# Mutating a minibinder against a cytidylyltransferase

The target is 2-C-methyl-D-erythritol 4-phosphate cytidylyltransferase from Porcincola intestinalis.

Target sequence: MQKNAAVILSAGAGKRMHQSMPKQYLSLCGKPVIAWTIEVFQQSPDIDEIVLVTGPDQVMKCREEIVKRYGLTKVSRIVPGGEERGDSVLCGLHALSDDISCVLIHDGARPLVSQEVIVRAAEAAALYGAAAVAVPARDTVKIVDEQEMVVSTPDRRTLRMMQTPQAFSYPLILAAYEKVFADGVTVTDDAMAAEYAGARVKIVEGDVRNIKITVPQDLLLAELLIKEWKRT

Starting binder sequence: MSEERRRRRRRALAISRLYVIYERALESGRSAAAVERAARAMREYRDDLRRSPRRDEILLEYLDDFIEQLEEELERLRRR

The predicted pose of the binder on its target:
């Protein structure tokens, strides 16, 4: 039987965060951002297990104040991550149950991901082995040199702005990250790790509303989007 | 890549694995045998790490803490 898991990455998973609250713990319409994010995966019929990757000092707090408080019963493990995002992903992959066939890797700061996006990502990973959610580039992109002079302008029609979830056959992405780790390569997303290991990655239609909360203005936008959902 | 950065990456992965071992042992929490096996495994790893050129003092501190917690739980289970 094929089983799908989510690895959800919390901000500061391997970083020092003792000076301030992680952004994912900020309140979004009365509930922490990370709780909104995990709930989307908790409620998905396509997700069987959730692993949460947090900062080392946050494991117990997350267990009590997020997982237990909001009844997130699909969360099987909460583990600390590493300094870089890819280290944290590998920590999460190693915490999954042995029978997981497909993994969706998702930013904890993206609480507005839809069920439709999750389904599209999981289905594409089942067909292609590797899939990543993205939207078309809206702005013109320039390639520049070290002096900030324009070198060229890529065709915008061929460009995608990456989001999460990014979904993979479990053996594929585990081997990819182990190779990245062994070779000392830095990757900026999970698709890049798969590419490094020689896999082709299918782009899946994302959603411009699937924003990542990185600055205070993003939180305000997220609240407006949630209130719009409630009015329907 | 610097040797220090590689060491920190190995440490993070190792610590994450210790959490998994600890939680798994406590999920079987009415089984003194499971808790004892986890404690023994961690003690053996600690001893191996102390002898290794990849000795890592921060990782050793985590191991000491987990071993102590498992041994306390083992004592609690044996009193029942």
């Amino acid at each position: 039987m094929q089983k799908n898991a989510a690895v959800i990455l919390s901000a500061g998973a391997g970083k020092r965060m003792h000076q301030s609250m992680p952004k994912q713990y900020l309140s979004l319409c009365g509930k922490p951002v990370i709780a909104w994010t995990i709930e989307v995966f908790q409620q998905s019929p396509d997700i069987d297990e959730i692993v949460l990757v947090t900062g080392p000092d946050q494991v117990m707090k997350c267990r009590e104040e997020i997982v237990k408080r909001y009844g997130l019963t699909k969360v099987s493990r909460i583990v600390p991550g590493g300094e870089e995002r890819g280290d944290s992903v590998l920590c999460g992959l190693h915490a999954l149950s042995d029978d997981i066939s497909c993994v969706l890797i998702h930013d904890g700061a993206r609480p507005l991901v839809s069920q439709e996006v999750i389904v599209r990502a999981a289905e594409a990973a089942a067909l292609y082995g590797a899939a990543a959610v993205a939207v078309p580039a809206r702005d013109t992109v320039k390639i520049v040199d070290e002096q900030e002079m324009v070198v060229s302008t890529p065709d915008r029609r061929t460009l995608r702005m990456m989001q999460t979830p990014q979904a993979f056959s479990y053996p594929l992405i585990l081997a990819a990250y182990e190779k990245v780790f062994a070779d000392g390569v830095t990757v900026t997303d999970d698709a890049m790790a798969a590419e490094y290991a020689g896999a082709r990655v299918k782009i899946v239609e994302g959603d411009v509303r699937n924003i990542k909360i990185t600055v205070p203005q993003d939180l305000l936008l997220a609240e407006l989007l949630i209130k719009e959902w409630k009015r329907t | 890549m610097s040797e220090e950065r590689r060491r920190r990456r190995r440490r993070a992965l190792a610590i994450s694995r210790l959490y998994v071992i600890y939680e798994r042992a406590l999920e079987s929490g009415r089984s003194a045998a499971a808790v004892e096996r986890a404690a023994r495994a961690m003690r053996e790893y600690r001893d191996d790490l102390r002898r290794s050129p990849r000795r890592d003092e921060i990782l050793l501190e985590y191991l000491d803490d987990f071993i102590e917690q498992l041994e306390e739980e083992l004592e609690r289970l044996r009193r029942r």

Every structure and effect described here comes from computational prediction, not from measurement.

## Trial 1

Would the binder mutations p.Arg10Glu/p.Leu13Ile/p.Tyr19Phe tighten or loosen the grip on the target? Loosen it, the prediction says, so the starting sequence remains the working design.

In the binder's first helix, Arg10 grazes target Phe181, Leu13 rests against target Leu90 and Cys91, and Tyr19 lies on target Val59 and Pro80. The variant cannot be placed reliably, leaving the charge reversal, the altered branching and the lost hydroxyl all under suspicion.

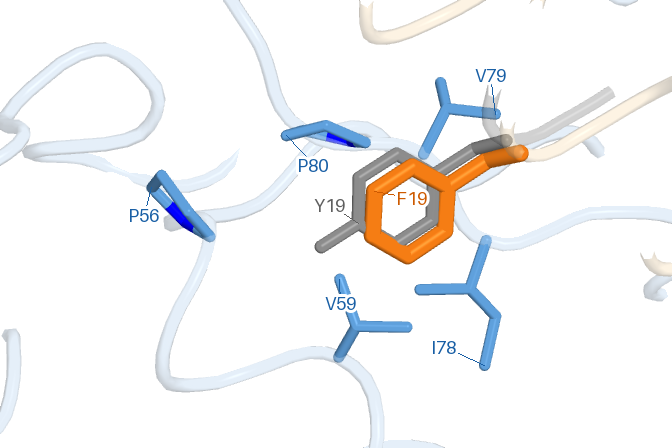
The p.Tyr19Phe mutation, old side chain gray and new orange, is shown with target Val59, Ile78 and Pro80 in blue. Each close-up shows one of several predicted models, with close polar atoms joined by dashes; some don't hold up in repeat predictions, and the text doesn't count them.

## Trial 2

Does p.Arg8Glu/p.Arg9Gln/p.Tyr62Leu reduce binding to the target? Yes, predicted binding falls.

Binder Arg8 and Arg9 form salt bridges with target Glu83 and Asp87 respectively, while Tyr62, in the third helix, only brushes target Pro56. No dependable complex emerges for the variant. Removing positive charge opposite an acidic patch is a plausible cause.

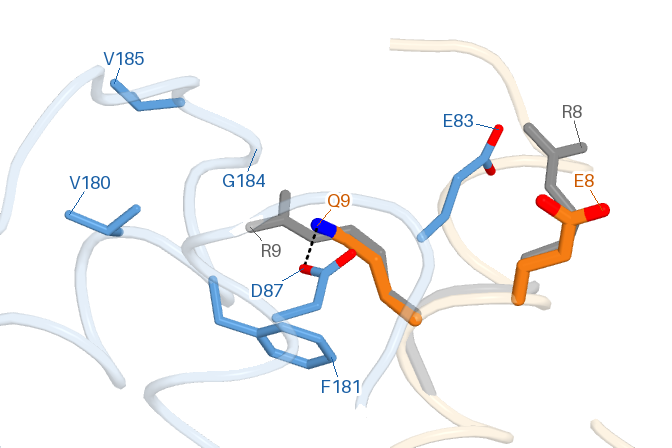
The p.Arg9Gln/p.Arg8Glu mutations appear with target Glu83, Asp87 and Phe181.

## Trial 3

In which direction does p.Arg9Ala/p.Leu13Ile/p.Arg24Lys push binding? Downward, as modelled.

Alanine is too short to match binder Arg9's reach to target Asp87 and Phe181. Isoleucine reshapes the side chain facing target Leu90 and Cys91, and lysine keeps a positive charge where the binder nears target Arg77. The variant's placement is uncertain, and no single mutation can be blamed.

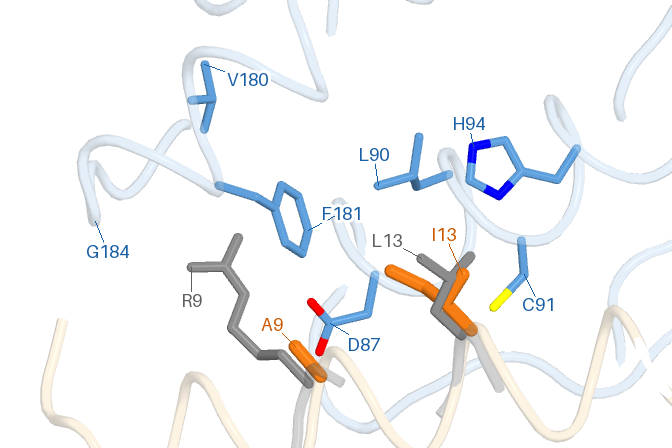
The p.Leu13Ile/p.Arg9Ala mutations appear with target Asp87, Leu90, Cys91 and Phe181.

## Trial 4

Does p.Met1Arg/p.Leu13Ala/p.Glu27Gln damage binding? It does; predicted binding suffers badly.

Binder Met1 hardly reaches target Gly184, so the other changes look more consequential, though the variant has no trustworthy placement. Alanine removes most of Leu13's hydrophobic surface, and glutamine lacks the charge that lets loop residue Glu27 pair with target Arg77.

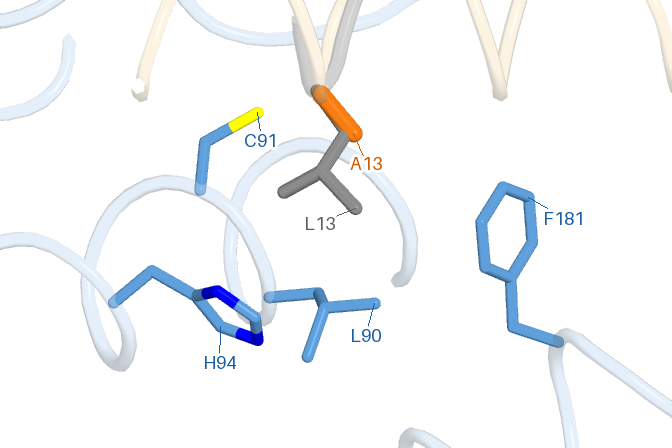
The p.Leu13Ala mutation is overlaid on the earlier pose with target Leu90, Cys91 and His94.

## Trial 5

Would p.Glu27Asp/p.Ala32Pro/p.Val35Ile tighten or loosen the grip? Likely neither: the prediction is about the same, and the mutations are not kept.

The shorter acid at binder position 27 still forms a salt bridge with target Arg77. Positions 32 and 35, in the binder's second helix, make no lasting target contact before or after.

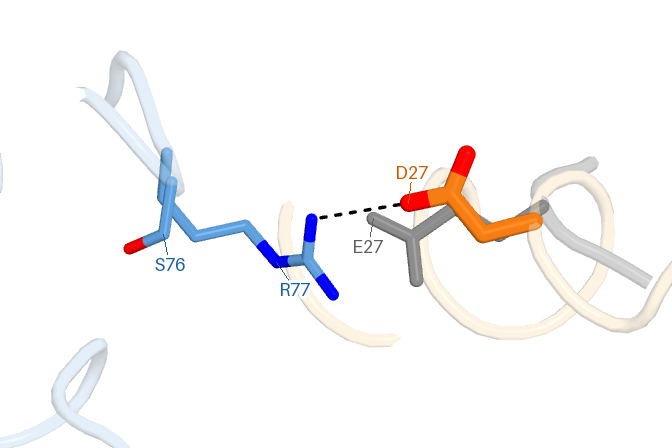
The p.Glu27Asp mutation appears with target Ser76 and Arg77.

## Trial 6

Does p.Arg5Pro/p.Arg8Phe/p.Arg17Leu reduce binding? Yes, computed binding drops sharply.

Binder Arg5 and Arg17 hydrogen-bond to target Thr186 and His94 respectively, and Arg8 pairs with target Glu83. None of the new side chains can make such bonds, and proline may also disturb the helix. Without a reliable model of the complex, these remain inferences.

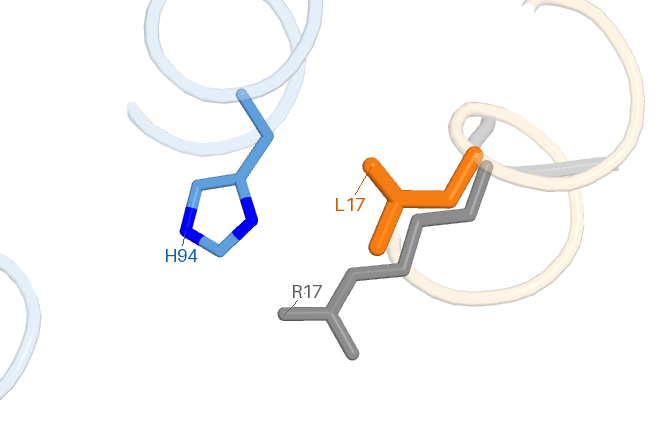
The p.Arg17Leu mutation is overlaid on the earlier pose with target His94.

## Trial 7

In which direction does p.Ala12Ile push binding? Steeply downward, in the prediction.

Ala12, in the binder's first helix, lightly meets target Gly81, Gly82 and Cys91. With isoleucine, no convincing bound arrangement is found. The helix probably passes too close here for a bulky, branched side chain: a light contact need not mean spare room.

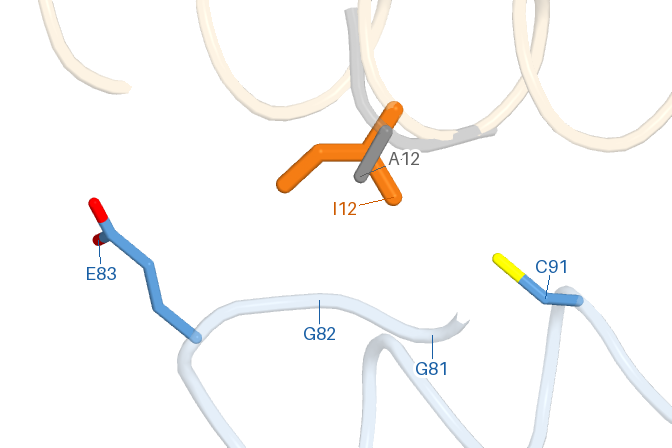
The p.Ala12Ile mutation appears with target Gly81, Gly82 and Cys91.

## Trial 8

Does p.Glu23Gln damage binding? It doesn't; predicted binding improves greatly, and this becomes the working design.

Late in the binder's first helix, Glu23 forms a salt bridge with target Arg63. Glutamine hydrogen-bonds to that arginine instead, lies against target Arg77 and gains a hydrogen bond to the backbone of target Ile78. An amide can donate a hydrogen bond where a carboxylate cannot, which probably explains the gain.

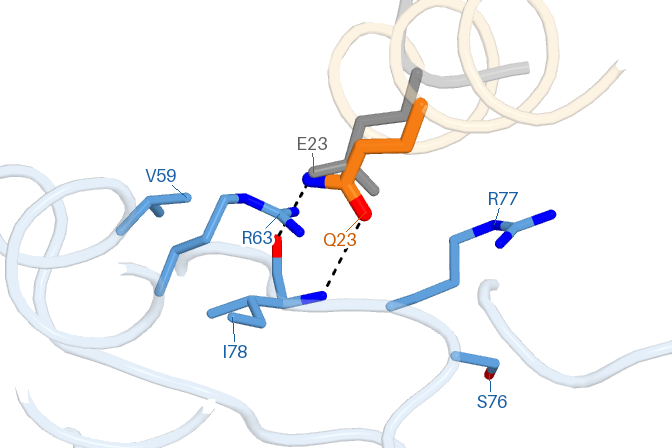
The p.Glu23Gln mutation appears with target Arg63, Arg77 and Ile78.

## Trial 9

Would p.Arg5Glu/p.Arg8Glu/p.Gln23Ala tighten or loosen the grip? Loosen it greatly, as modelled.

Both binder arginines give up salt bridges to target Glu83, and Glu8 now sets a like charge beside it. Ala23 still touches target Arg77 but loses the hydrogen bonds to target Arg63 and Ile78. New contacts, from binder Ser16 to target Pro80 and from binder Arg24 to the target's Leu96 backbone, apparently fail to compensate.

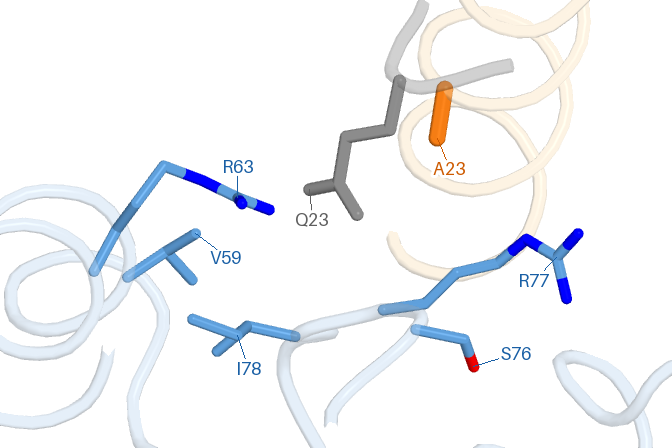
The p.Gln23Ala mutation appears with target Arg63, Arg77 and Ile78.

## Trial 10

Does p.Gln23Asp reduce binding? Yes, the predicted loss is large.

Binder Asp23 forms a salt bridge with target Arg77 but lacks glutamine's hydrogen bonds to target Arg63 and the Ile78 backbone. Even beside arginines, a well-placed neutral amide seems worth more than an opposite charge.

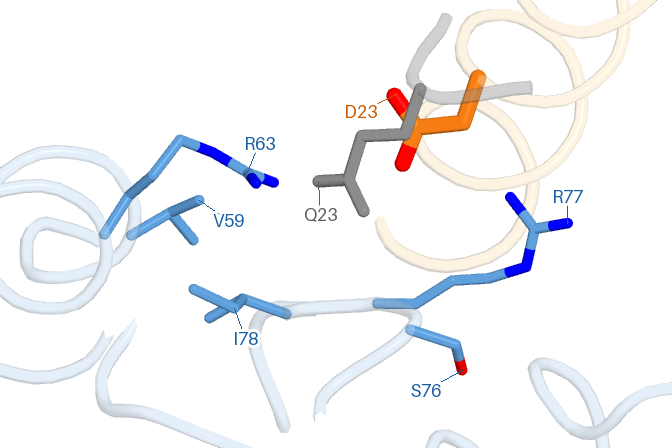
The p.Gln23Asp mutation appears with target Arg63, Arg77 and Ile78.

## Trial 11

In which direction does p.Glu27Asp/p.Ser28Gly/p.Arg30Gly push binding? Upward, in the prediction, and all three mutations join Gln23 in the working design.

Binder Asp27 preserves the salt bridge to target Arg77, while positions 28 and 30 have no persistent target contact in either version. The contacts therefore don't explain the gain. Glycines may let this loop settle more comfortably, but the credit belongs to the set.

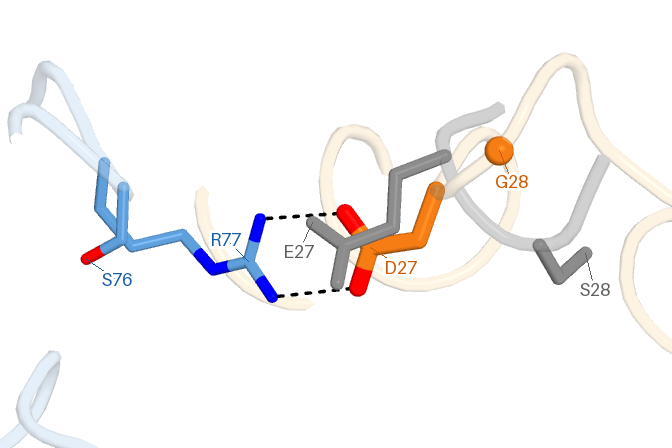
The p.Glu27Asp/p.Ser28Gly mutations appear with target Ser76 and Arg77.

## Trial 12

Does p.Ile67Leu damage binding? It doesn't; predicted binding is about level, and the working design keeps isoleucine.

Neither side chain engages the target from this spot in the binder's third helix, so exchanging similar hydrophobic residues plausibly matters little.

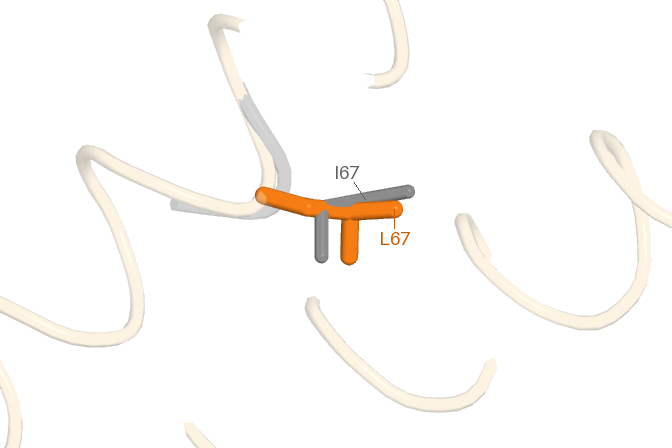
The p.Ile67Leu mutation appears with no target residue near enough to draw.

## Trial 13

Would p.Arg9Glu tighten or loosen the grip? Loosen it severely, by the calculation.

Binder Arg9 lies along target Asp87 and Phe181, and the glutamate variant cannot be positioned with confidence. Arginine offers a long side chain for the aromatic ring and a positive charge for the acid. Glutamate is shorter and probably repels that acid.

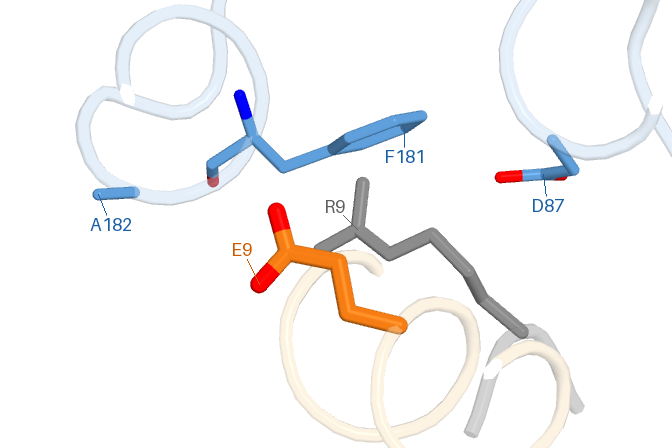
The p.Arg9Glu mutation appears with target Asp87 and Phe181.

## Trial 14

Does p.Tyr19Ser/p.Gln23Arg/p.Asp27Glu reduce binding? Yes, modelled binding is far weaker.

Serine removes the binder's ring from target Val59 and Pro80. Arginine replaces the amide bonded to target Ile78 and could repel target Arg77. Glutamate at binder position 27 pairs with that arginine in earlier designs, making it the least likely culprit, although the variant's own contacts are unresolved.

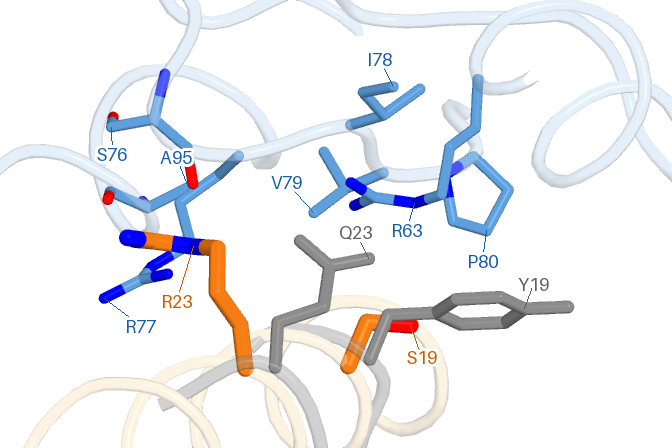
The p.Gln23Arg/p.Tyr19Ser mutations are overlaid on the earlier pose with target Arg77, Ile78 and Pro80.

## Trial 15

In which direction does p.Arg11Leu/p.Gln23Asp/p.Ala34Asp push binding? Far downward, as predicted.

Binder positions 11 and 34, in the first and second helices, have no stable target partner either way. Asp23 touches target Arg77 and pairs with target Arg63, but the bond to the target's Ile78 backbone is gone. Trial 10 suggests that this mutation alone could account for the drop.

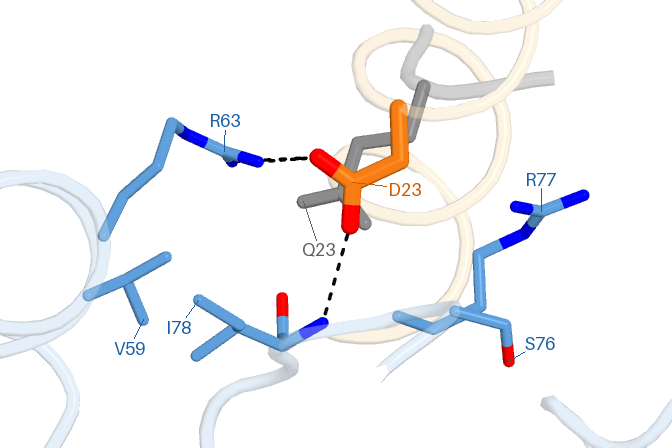
The p.Gln23Asp mutation appears with target Arg63, Arg77 and Ile78.

## Trial 16

Does p.Arg6Lys/p.Ser16Ala/p.Arg24Ile damage binding? It does; computed binding suffers.

Binder Ala16 keeps contact with target Cys91 and adds target Val79, but loses serine's hydrogen bond to the target's Pro80 backbone. Ile24 still touches target Arg77, now without a like charge, and binder position 6 stays out of the interface. The missing hydrogen bond is a likely cause, though it is not tested alone.

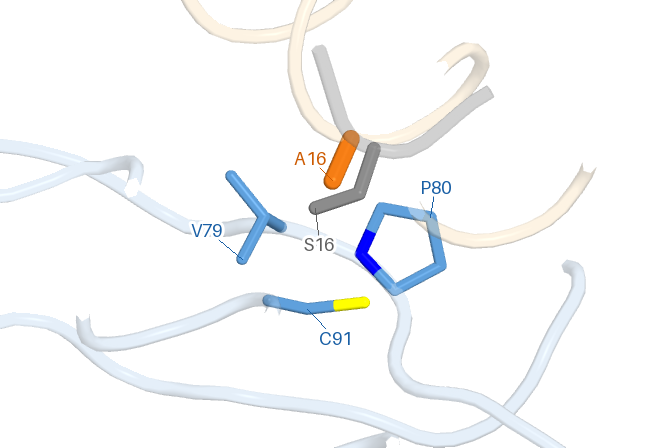
The p.Ser16Ala mutation appears with target Val79, Pro80 and Cys91.

## Trial 17

Would p.Gln23Glu/p.Asp27Glu/p.Gly28Ser tighten or loosen the grip? Loosen it a great deal, the prediction says.

All three restore starting residues. Binder Glu23 regains its salt bridge to target Arg63 but loses the backbone bond to target Ile78, and binder Ser16's bond to target Pro80 disappears too. Glu27 still pairs with target Arg77, and position 28 remains unengaged. Again, a salt bridge seems a poor trade for backbone bonds.

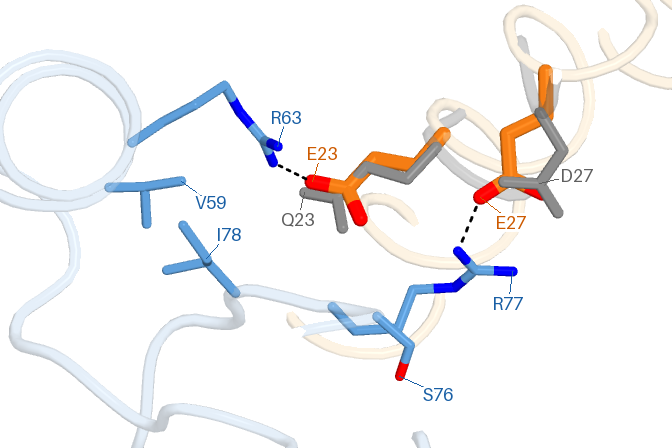
The p.Gln23Glu/p.Asp27Glu mutations appear with target Arg63, Arg77 and Ile78.

## Trial 18

Does p.Arg5Glu reduce binding? No, predicted binding roughly holds, and the working design stays as it is.

Binder Arg5 forms salt bridges with target Glu83, Glu84 and Asp87. Glutamate loses them and sits near the like charge of target Glu84, while binder Arg10 gains contact with target Phe181. These contacts don't readily explain the tolerance; perhaps charge pairs near the helix end are exposed and contribute little.

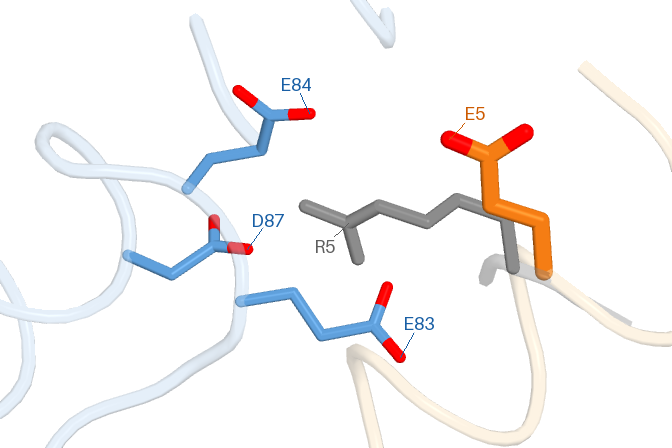
The p.Arg5Glu mutation appears with target Glu83, Glu84 and Asp87.

## What the predictions favor

The best design carries p.Glu23Gln/p.Glu27Asp/p.Ser28Gly/p.Arg30Gly. Its interface is confidently modelled, and it is predicted to bind far better than the start.

Final sequence: MSEERRRRRRRALAISRLYVIYQRALDGGGSAAAVERAARAMREYRDDLRRSPRRDEILLEYLDDFIEQLEEELERLRRR

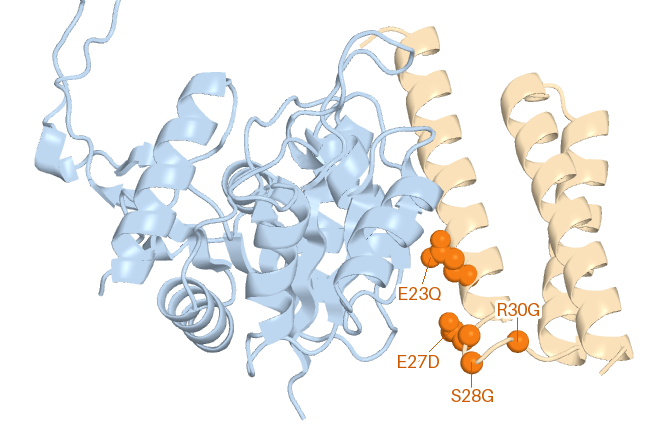
The whole final complex shows the target in pale blue, the binder in pale orange and the mutated side chains as orange spheres.

The predictions favor a binder whose first helix carries the interface. The clearest preferences are glutamine at 23, bonding to the target's Ile78 backbone, arginine at 9, against target Asp87 and Phe181, and a small residue at 12.

Combined mutations give more tentative support to binder Arg8 beside target Glu83, Leu13 on target Leu90 and Cys91, Ser16 bonding to the target's Pro80 backbone, and Tyr19 over target Val59 and Pro80. In the binder's loop, Asp27 pairs with target Arg77 and is favored together with Gly28 and Gly30. Binder Val20 touches target Ala95 but is untested.

The predictions argue against an acid at binder position 9 or 23 and against bulk at 12. They also caution against valuing every salt bridge: those at position 5 appear dispensable, and position 23 does better with a neutral amide.